# Side-chain replacements in a minibinder for an HdeA/HdeB family protein

A phenylalanine, with its flat aromatic ring, stands out in the largely helical site on this target, an HdeA/HdeB family protein from unclassified Hyphomicrobiales. All structures and binding outcomes here come from a model, and none is measured.

Target sequence: MRPAMLIATIGALSFAPISATRAADCDTLLHLHGYLTVATVRCGFTEAPNIIDAASTCRSQVGKAWATKTATDGIRFAQGEMVAKGGISPWCSFVRGQYPSLVSGKAR

Starting binder, 69 residues: QQQQPSPAGQATPAEIEEMMKKPKKRVKKEKLGKDQKKAEKKYGKEFKKLVKIAEAMWDNPEEAAKLLQ

Predicted structure:
């Protein structure tokens, strides 16, 4: 039995850093979740599950009200970007091309 | 030679961080504010539903899937 690779302790004691999430700020992850929710609804994409999980972890840490506000900002940003790109269809193509790892599925 | 196969639609933290920097380069915040106001008039009926869906994905994934239909 190997104890094994006991790890590369990635934050062995950091149970969920409050000031810094591992690679991205909680504000960034929550904003991104809101943005990708628009892509899910308007483009028919599926948001990457690990983004949903990361945003949910951030929500537990920063509180529901802040998480909802920040995700709402992401939704507004996506809708504004949709106008800037000339509508839903060109925006969906843009999202697919720019963020292929963050969404899956085909645009409708 | 060997790469770690990732499931489709799974992102790394590094990809997330890089991606969020790009919106600042693609669209200036001032122009985006004007476009956001236009978007509110054009897409605003669904805004509350979008917020509800985003929240449901955290709390009740089955409800979120239903709302997405």
């Amino acid at each position: 039995m190997r104890p094994a690779m006991l790890i590369a302790t990635i934050g062995a004691l950091s149970f969920a850093p409050i000031s810094a999430t591992r690679a991205a700020d909680c504000d960034t992850l929550l904003h991104l979740h809101g943005y990708l929710t628009v892509a899910t609804v308007r483009c028919g994409f599926t948001e990457a599950p690990n983004i949903i999980d990361a945003a949910s972890t951030c929500r537990s840490q920063v509180g529901k009200a802040w998480a909802t506000k920040t995700a709402t900002d992401g939704i507004r940003f996506a809708q504004g970007e949709m106008v800037a790109k000339g509508g839903i269809s060109p925006w969906c193509s843009f999202v697919r091309g720019q963020y292929p790892s963050l969404v899956s599925g085909k645009a409708r | 030679q060997q790469q770690q196969p990732s499931p489709a639609g799974q992102a790394t933290p590094a990809e997330i961080e890089e991606m969020m920097k790009k919106p600042k380069k693609r669209v200036k915040k001032e122009k985006l504010g004007k476009d956001q106001k236009k978007a509110e008039k054009k897409y605003g009926k669904e805004f509350k539903k979008l917020v509800k869906i985003a929240e449901a994905m955290w709390d009740n994934p089955e409800e979120a899937a239903k709302l997405l239909q």

Every replacement is in the binder. Each trial is made on the running best, initially the starting binder, and is carried forward only if predicted binding improves.

## Trial 1: E30A

Problem: What does the loop replacement E30A do?

Solution: Predicted binding is about the same. Neither glutamate nor alanine has a steady contact with the target, so there is probably little to lose.

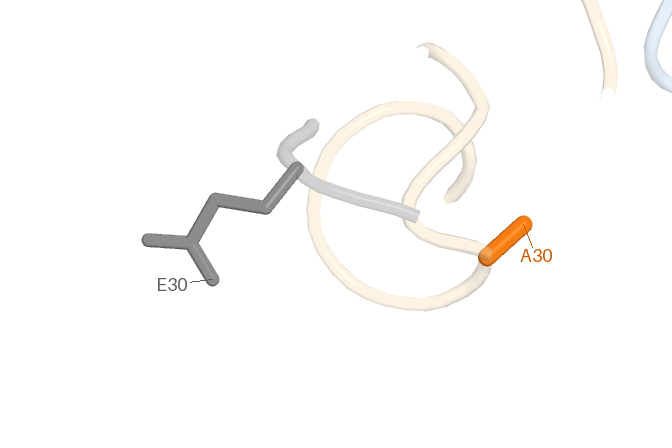
E30A, with the old binder overlaid on the new pose: old side chain gray, new orange, and no target residue (blue in these close-ups) near enough to draw. Here and below, any dashes link polar atoms that lie close in one sampled model; the discussion ignores those that don't recur across predictions.

## Trial 2: L32G/D59V

Problem: How does L32G/D59V, in a loop and helix 4, fare?

Solution: The pair leaves predicted binding essentially unchanged. Glycine gives up leucine's packing on target F77 and G80, and valine loses aspartate's salt bridge with target R59. Binder V27 now reaches F77, which may compensate.

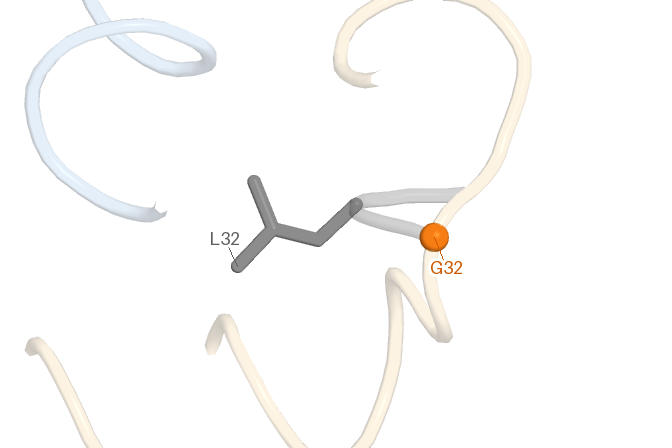
L32G, old binder overlaid on the new pose, with no target residue near enough to draw.

## Trial 3: E15D

Problem: Does shortening an acid in helix 1 with E15D matter?

Solution: Predicted binding holds level. Aspartate keeps both the negative charge and the hydrogen bond to target S101.

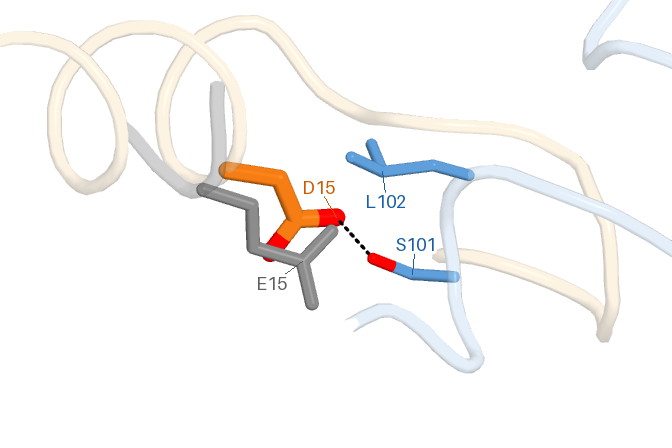
E15D with target S101 and L102.

## Trial 4: E17K/K31N

Problem: What follows from E17K/K31N, in helix 1 and a loop?

Solution: There is little change in predicted binding. Binder position 17 has no steady target contact with either charge, and asparagine loses only lysine's faint touch on target A84.

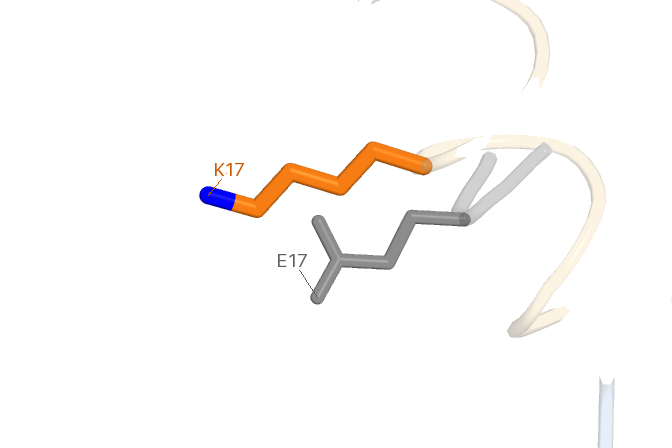
E17K, old binder overlaid on the new pose, with no target residue near enough to draw.

## Trial 5: Y43R/E55M

Problem: How does Y43R/E55M, in helices 3 and 4, compare?

Solution: Predicted binding is weaker. Tyrosine lies against target Q79, M82 and I88, a partly hydrophobic patch suited to a ring, whereas arginine only grazes Q79. Methionine still packs on target T68 but loses glutamate's hydrogen bond to it. The pose shifts, and either replacement could be responsible.

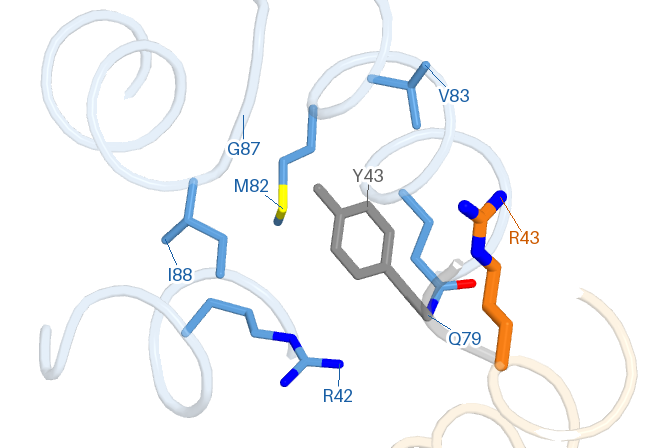
Y43R with target R42, Q79, M82 and I88.

## Trial 6: D59I

Problem: What happens when D59I removes a charge from helix 4?

Solution: Predicted binding stays about level. Isoleucine packs against target R59 in place of the salt bridge, and in the shifted pose binder E40 pairs with target R76. The original bridge appears dispensable.

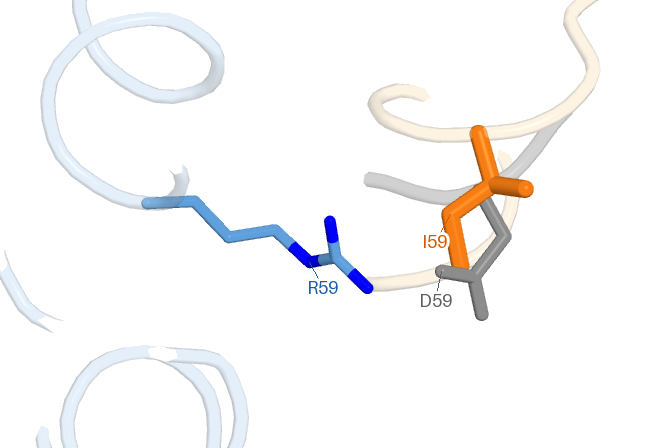
D59I with target R59.

## Trial 7: I16R

Problem: What is the effect of I16R in helix 1?

Solution: Predicted binding hardly moves. Isoleucine's hydrophobic contacts with target L29, L32 and I51 give way to a salt bridge with target D25, apparently an even trade.

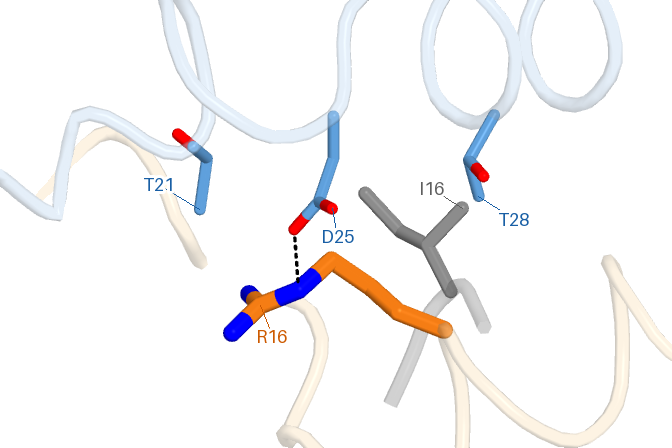
I16R, old binder overlaid on the new pose, with target T21, D25 and T28.

## Trial 8: K22Y/W58S

Problem: How does K22Y/W58S, in a loop and helix 4, perform?

Solution: Predicted binding is stronger, and this design becomes the running best. Lysine only brushes target Y99, while tyrosine packs among target H31, L32, Y35 and Y99 and hydrogen-bonds to H31. Serine gives up most of tryptophan's broad contact, keeping target A55 and S56 and bonding to S56 through its backbone. The pose shifts, and this trial alone cannot apportion the credit.

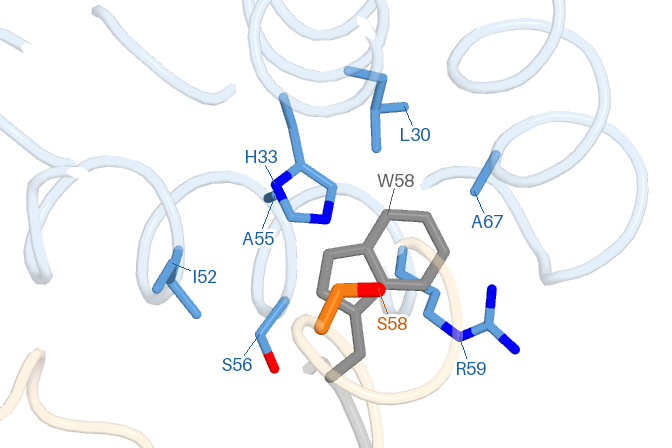
W58S with target L30, H33, A55, S56 and R59.

## Trial 9: S58W

Problem: What does restoring tryptophan with S58W do?

Solution: Predicted binding is about the same, so serine stays. Tryptophan again spreads over target L30, H33, R59 and their neighbors, without clear benefit. This points to K22Y as the source of the preceding gain.

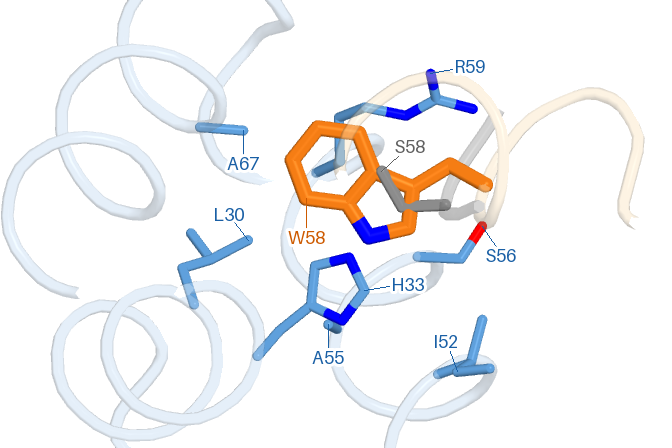
S58W with target L30, H33, A55, S56 and R59.

## Trial 10: Y22P

Problem: How does the loop respond to Y22P?

Solution: With proline, predicted binding is weaker. The ring's packing and its hydrogen bond to target H31 vanish, and the pose shifts. This supports a role for tyrosine, though proline may also constrain the loop.

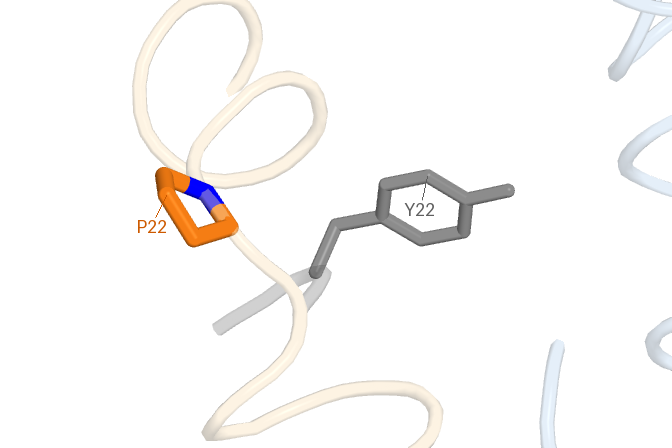
Y22P, old binder overlaid on the new pose, with no target residue near enough to draw.

## Trial 11: R26Q

Problem: What comes of R26Q in helix 2?

Solution: It gives stronger predicted binding and joins the running best. Arginine packs on target H31 and F77, and glutamine keeps the F77 contact. Binder E18 gains a hydrogen bond to target S101, and binder K21 gains one to the backbone of target Q98. The smaller, neutral residue may let helix 1 settle better.

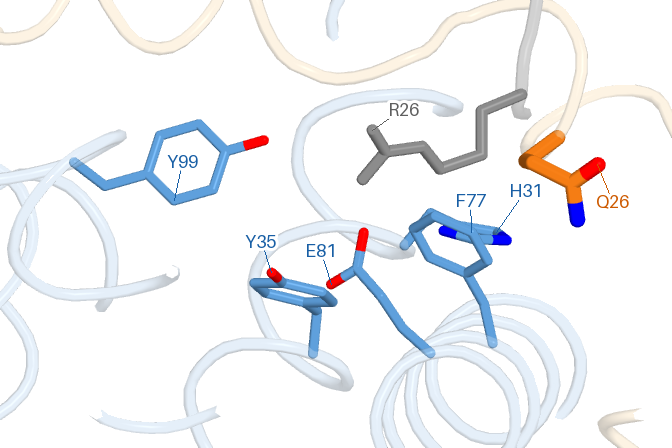
R26Q with target H31, Y35, F77, E81 and Y99.

## Trial 12: E15Q

Problem: Does swapping acid for amide with E15Q in helix 1 matter?

Solution: Predicted binding is weaker. Glutamine keeps the hydrogen bond to target N50 and adds one to the backbone of target S101, but binder K21 loses its bond to target Q98. Since aspartate is tolerated in the starting binder, negative charge may matter here.

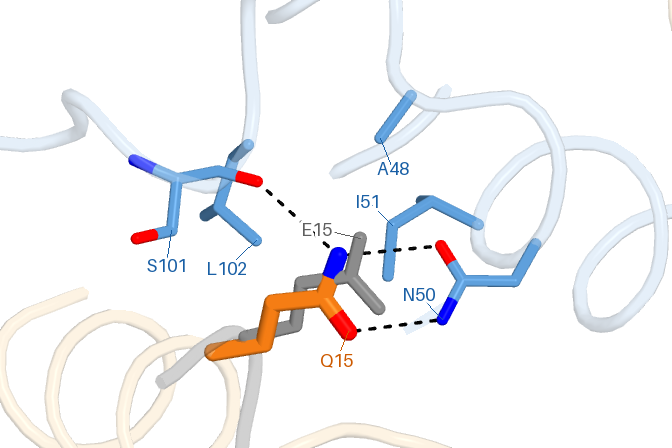
E15Q with target N50, I51, S101 and L102.

## Trial 13: V51S

Problem: How does V51S in helix 4 fare?

Solution: The result is weaker predicted binding. Valine packs on target T72, and serine hydrogen-bonds to it instead. Packing is also lost between binder Y43 and target I88, and between binder E55 and target T68. Nonpolar bulk seems more useful here than a hydroxyl.

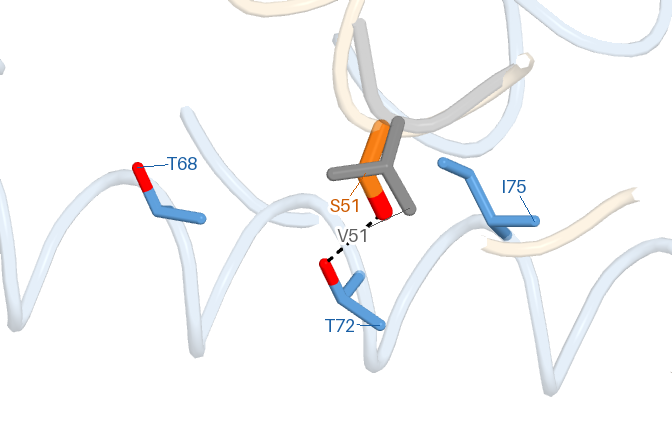
V51S with target T68, T72 and I75.

## Trial 14: K21E

Problem: What does the charge reversal K21E in helix 1 do?

Solution: Predicted binding becomes weaker. Lysine can donate a hydrogen bond to the backbone carbonyl of target Q98. Glutamate cannot, and it only skims target Q98 and Y99.

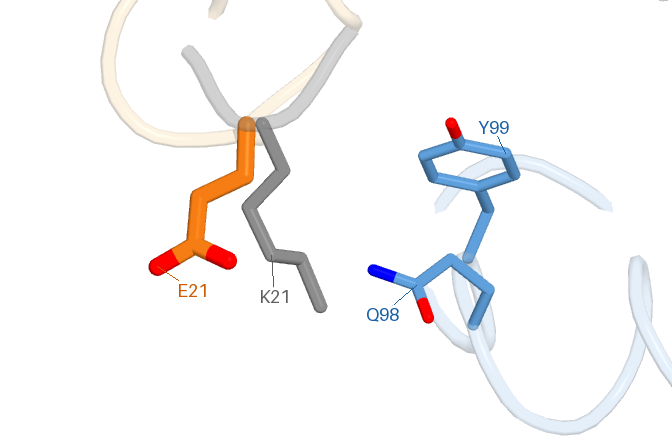
K21E with target Q98 and Y99.

## Trial 15: Y43D/E55P

Problem: What follows from Y43D/E55P, in helices 3 and 4?

Solution: Predicted binding is far weaker. Aspartate forms a salt bridge with target R42 but abandons tyrosine's packing on target Q79, M82 and I88. Proline loses the hydrogen bond to target T68 and may distort helix 4. Again, the two effects cannot be separated.

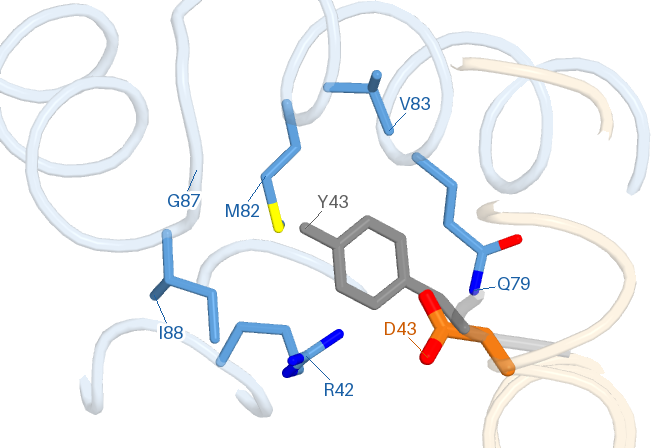
Y43D with target R42, Q79, M82 and I88.

## Trial 16: K24Y

Problem: How does K24Y in helix 2 compare?

Solution: Weaker predicted binding results. Lysine scarcely meets target T28, while tyrosine packs on target T28, H31, L32 and Y35. However, the pose shifts, and binder M19, Q26 and V27 each lose a contact. The new ring may crowd a patch that binder Y22 already serves.

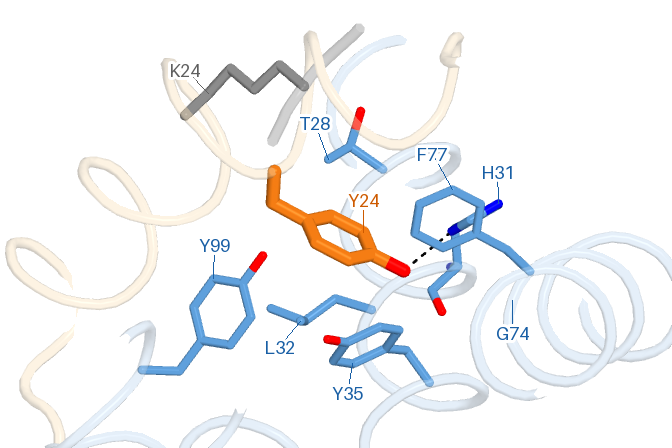
K24Y, old binder overlaid on the new pose, with target T28, H31, L32 and Y35.

## Trial 17: E46K

Problem: What is the effect of the loop replacement E46K?

Solution: Predicted binding is far weaker, and the model cannot place the binder reliably. Glutamate only lightly touches target R42 in the running best, though they form a salt bridge in the starting complex. Repulsion between lysine and arginine is a plausible cause.

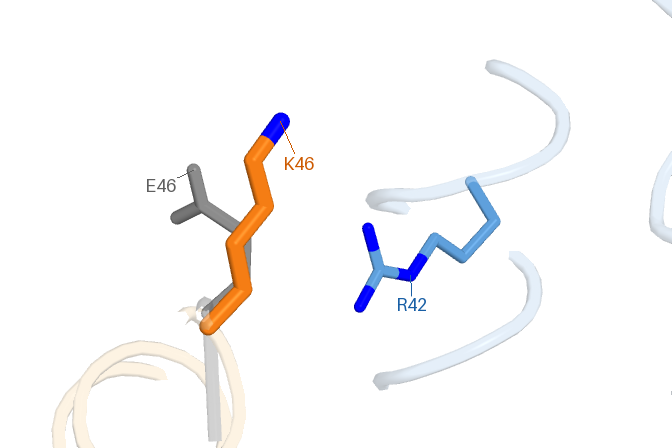
E46K with target R42.

## Trial 18: S58N

Problem: What does S58N do in helix 4?

Solution: Predicted binding is stronger, so asparagine enters the running best. It keeps serine's packing on target A55 and S56, reaches target R59, and bonds to S56 through its side chain rather than its backbone. Binder M57 also gains contact with target T40. A compact amide may suit this polar spot better than either serine or tryptophan.

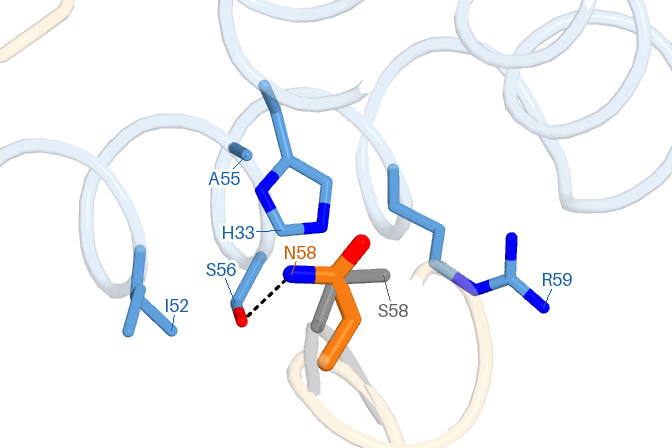
S58N with target H33, I52, A55, S56 and R59.

## Trial 19: Q10N

Problem: Does shortening a loop amide with Q10N matter?

Solution: Predicted binding is stronger, and the replacement is kept. Both residues hydrogen-bond to target N50 through their backbone, and binder E40 loses a salt bridge with target R76. The contacts do not explain the gain.

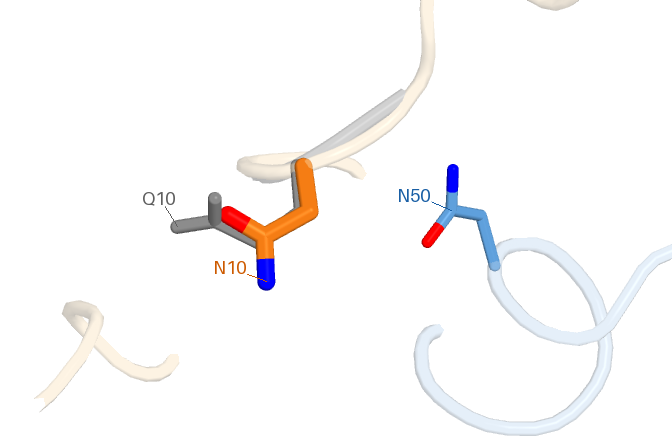
Q10N with target N50.

## The resulting design

The best design overall carries Q10N/K22Y/R26Q/W58N relative to the start. Its predicted binding is far stronger, and its interface is modelled with confidence.

Final binder: QQQQPSPAGNATPAEIEEMMKYPKKQVKKEKLGKDQKKAEKKYGKEFKKLVKIAEAMNDNPEEAAKLLQ

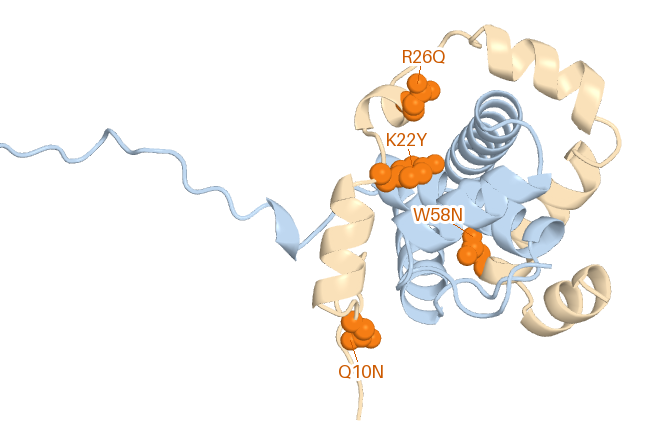
The whole final complex, target pale blue and binder pale orange, with side chains that differ from the start as orange spheres.

## What this target wants

The predictions favor tyrosine at binder position 22, against target H31, L32, Y35 and F77, with glutamine nearby at 26. Along target Q98 to L102, they favor a hydrogen-bond donor at binder 21 and an acid at 15, supported by binder E18. Asparagine is preferred at binder 58, beside target S56, and for unclear reasons at 10.

Binder F47, L50, V51, I53 and M57 supply nonpolar packing on the target's helices, although only V51 is tested. Binder Y43 and E55 look worth keeping, but they are only ever changed together. Binder positions 16, 17, 30 to 32 and 59 tolerate the replacements tried on the starting design.

The predictions argue against positive charge at binder 46 near target R42, an acid at 21, proline at 22, a second tyrosine at 24 and serine at 51. An added contact appears useful only when the rest of the interface can accommodate it.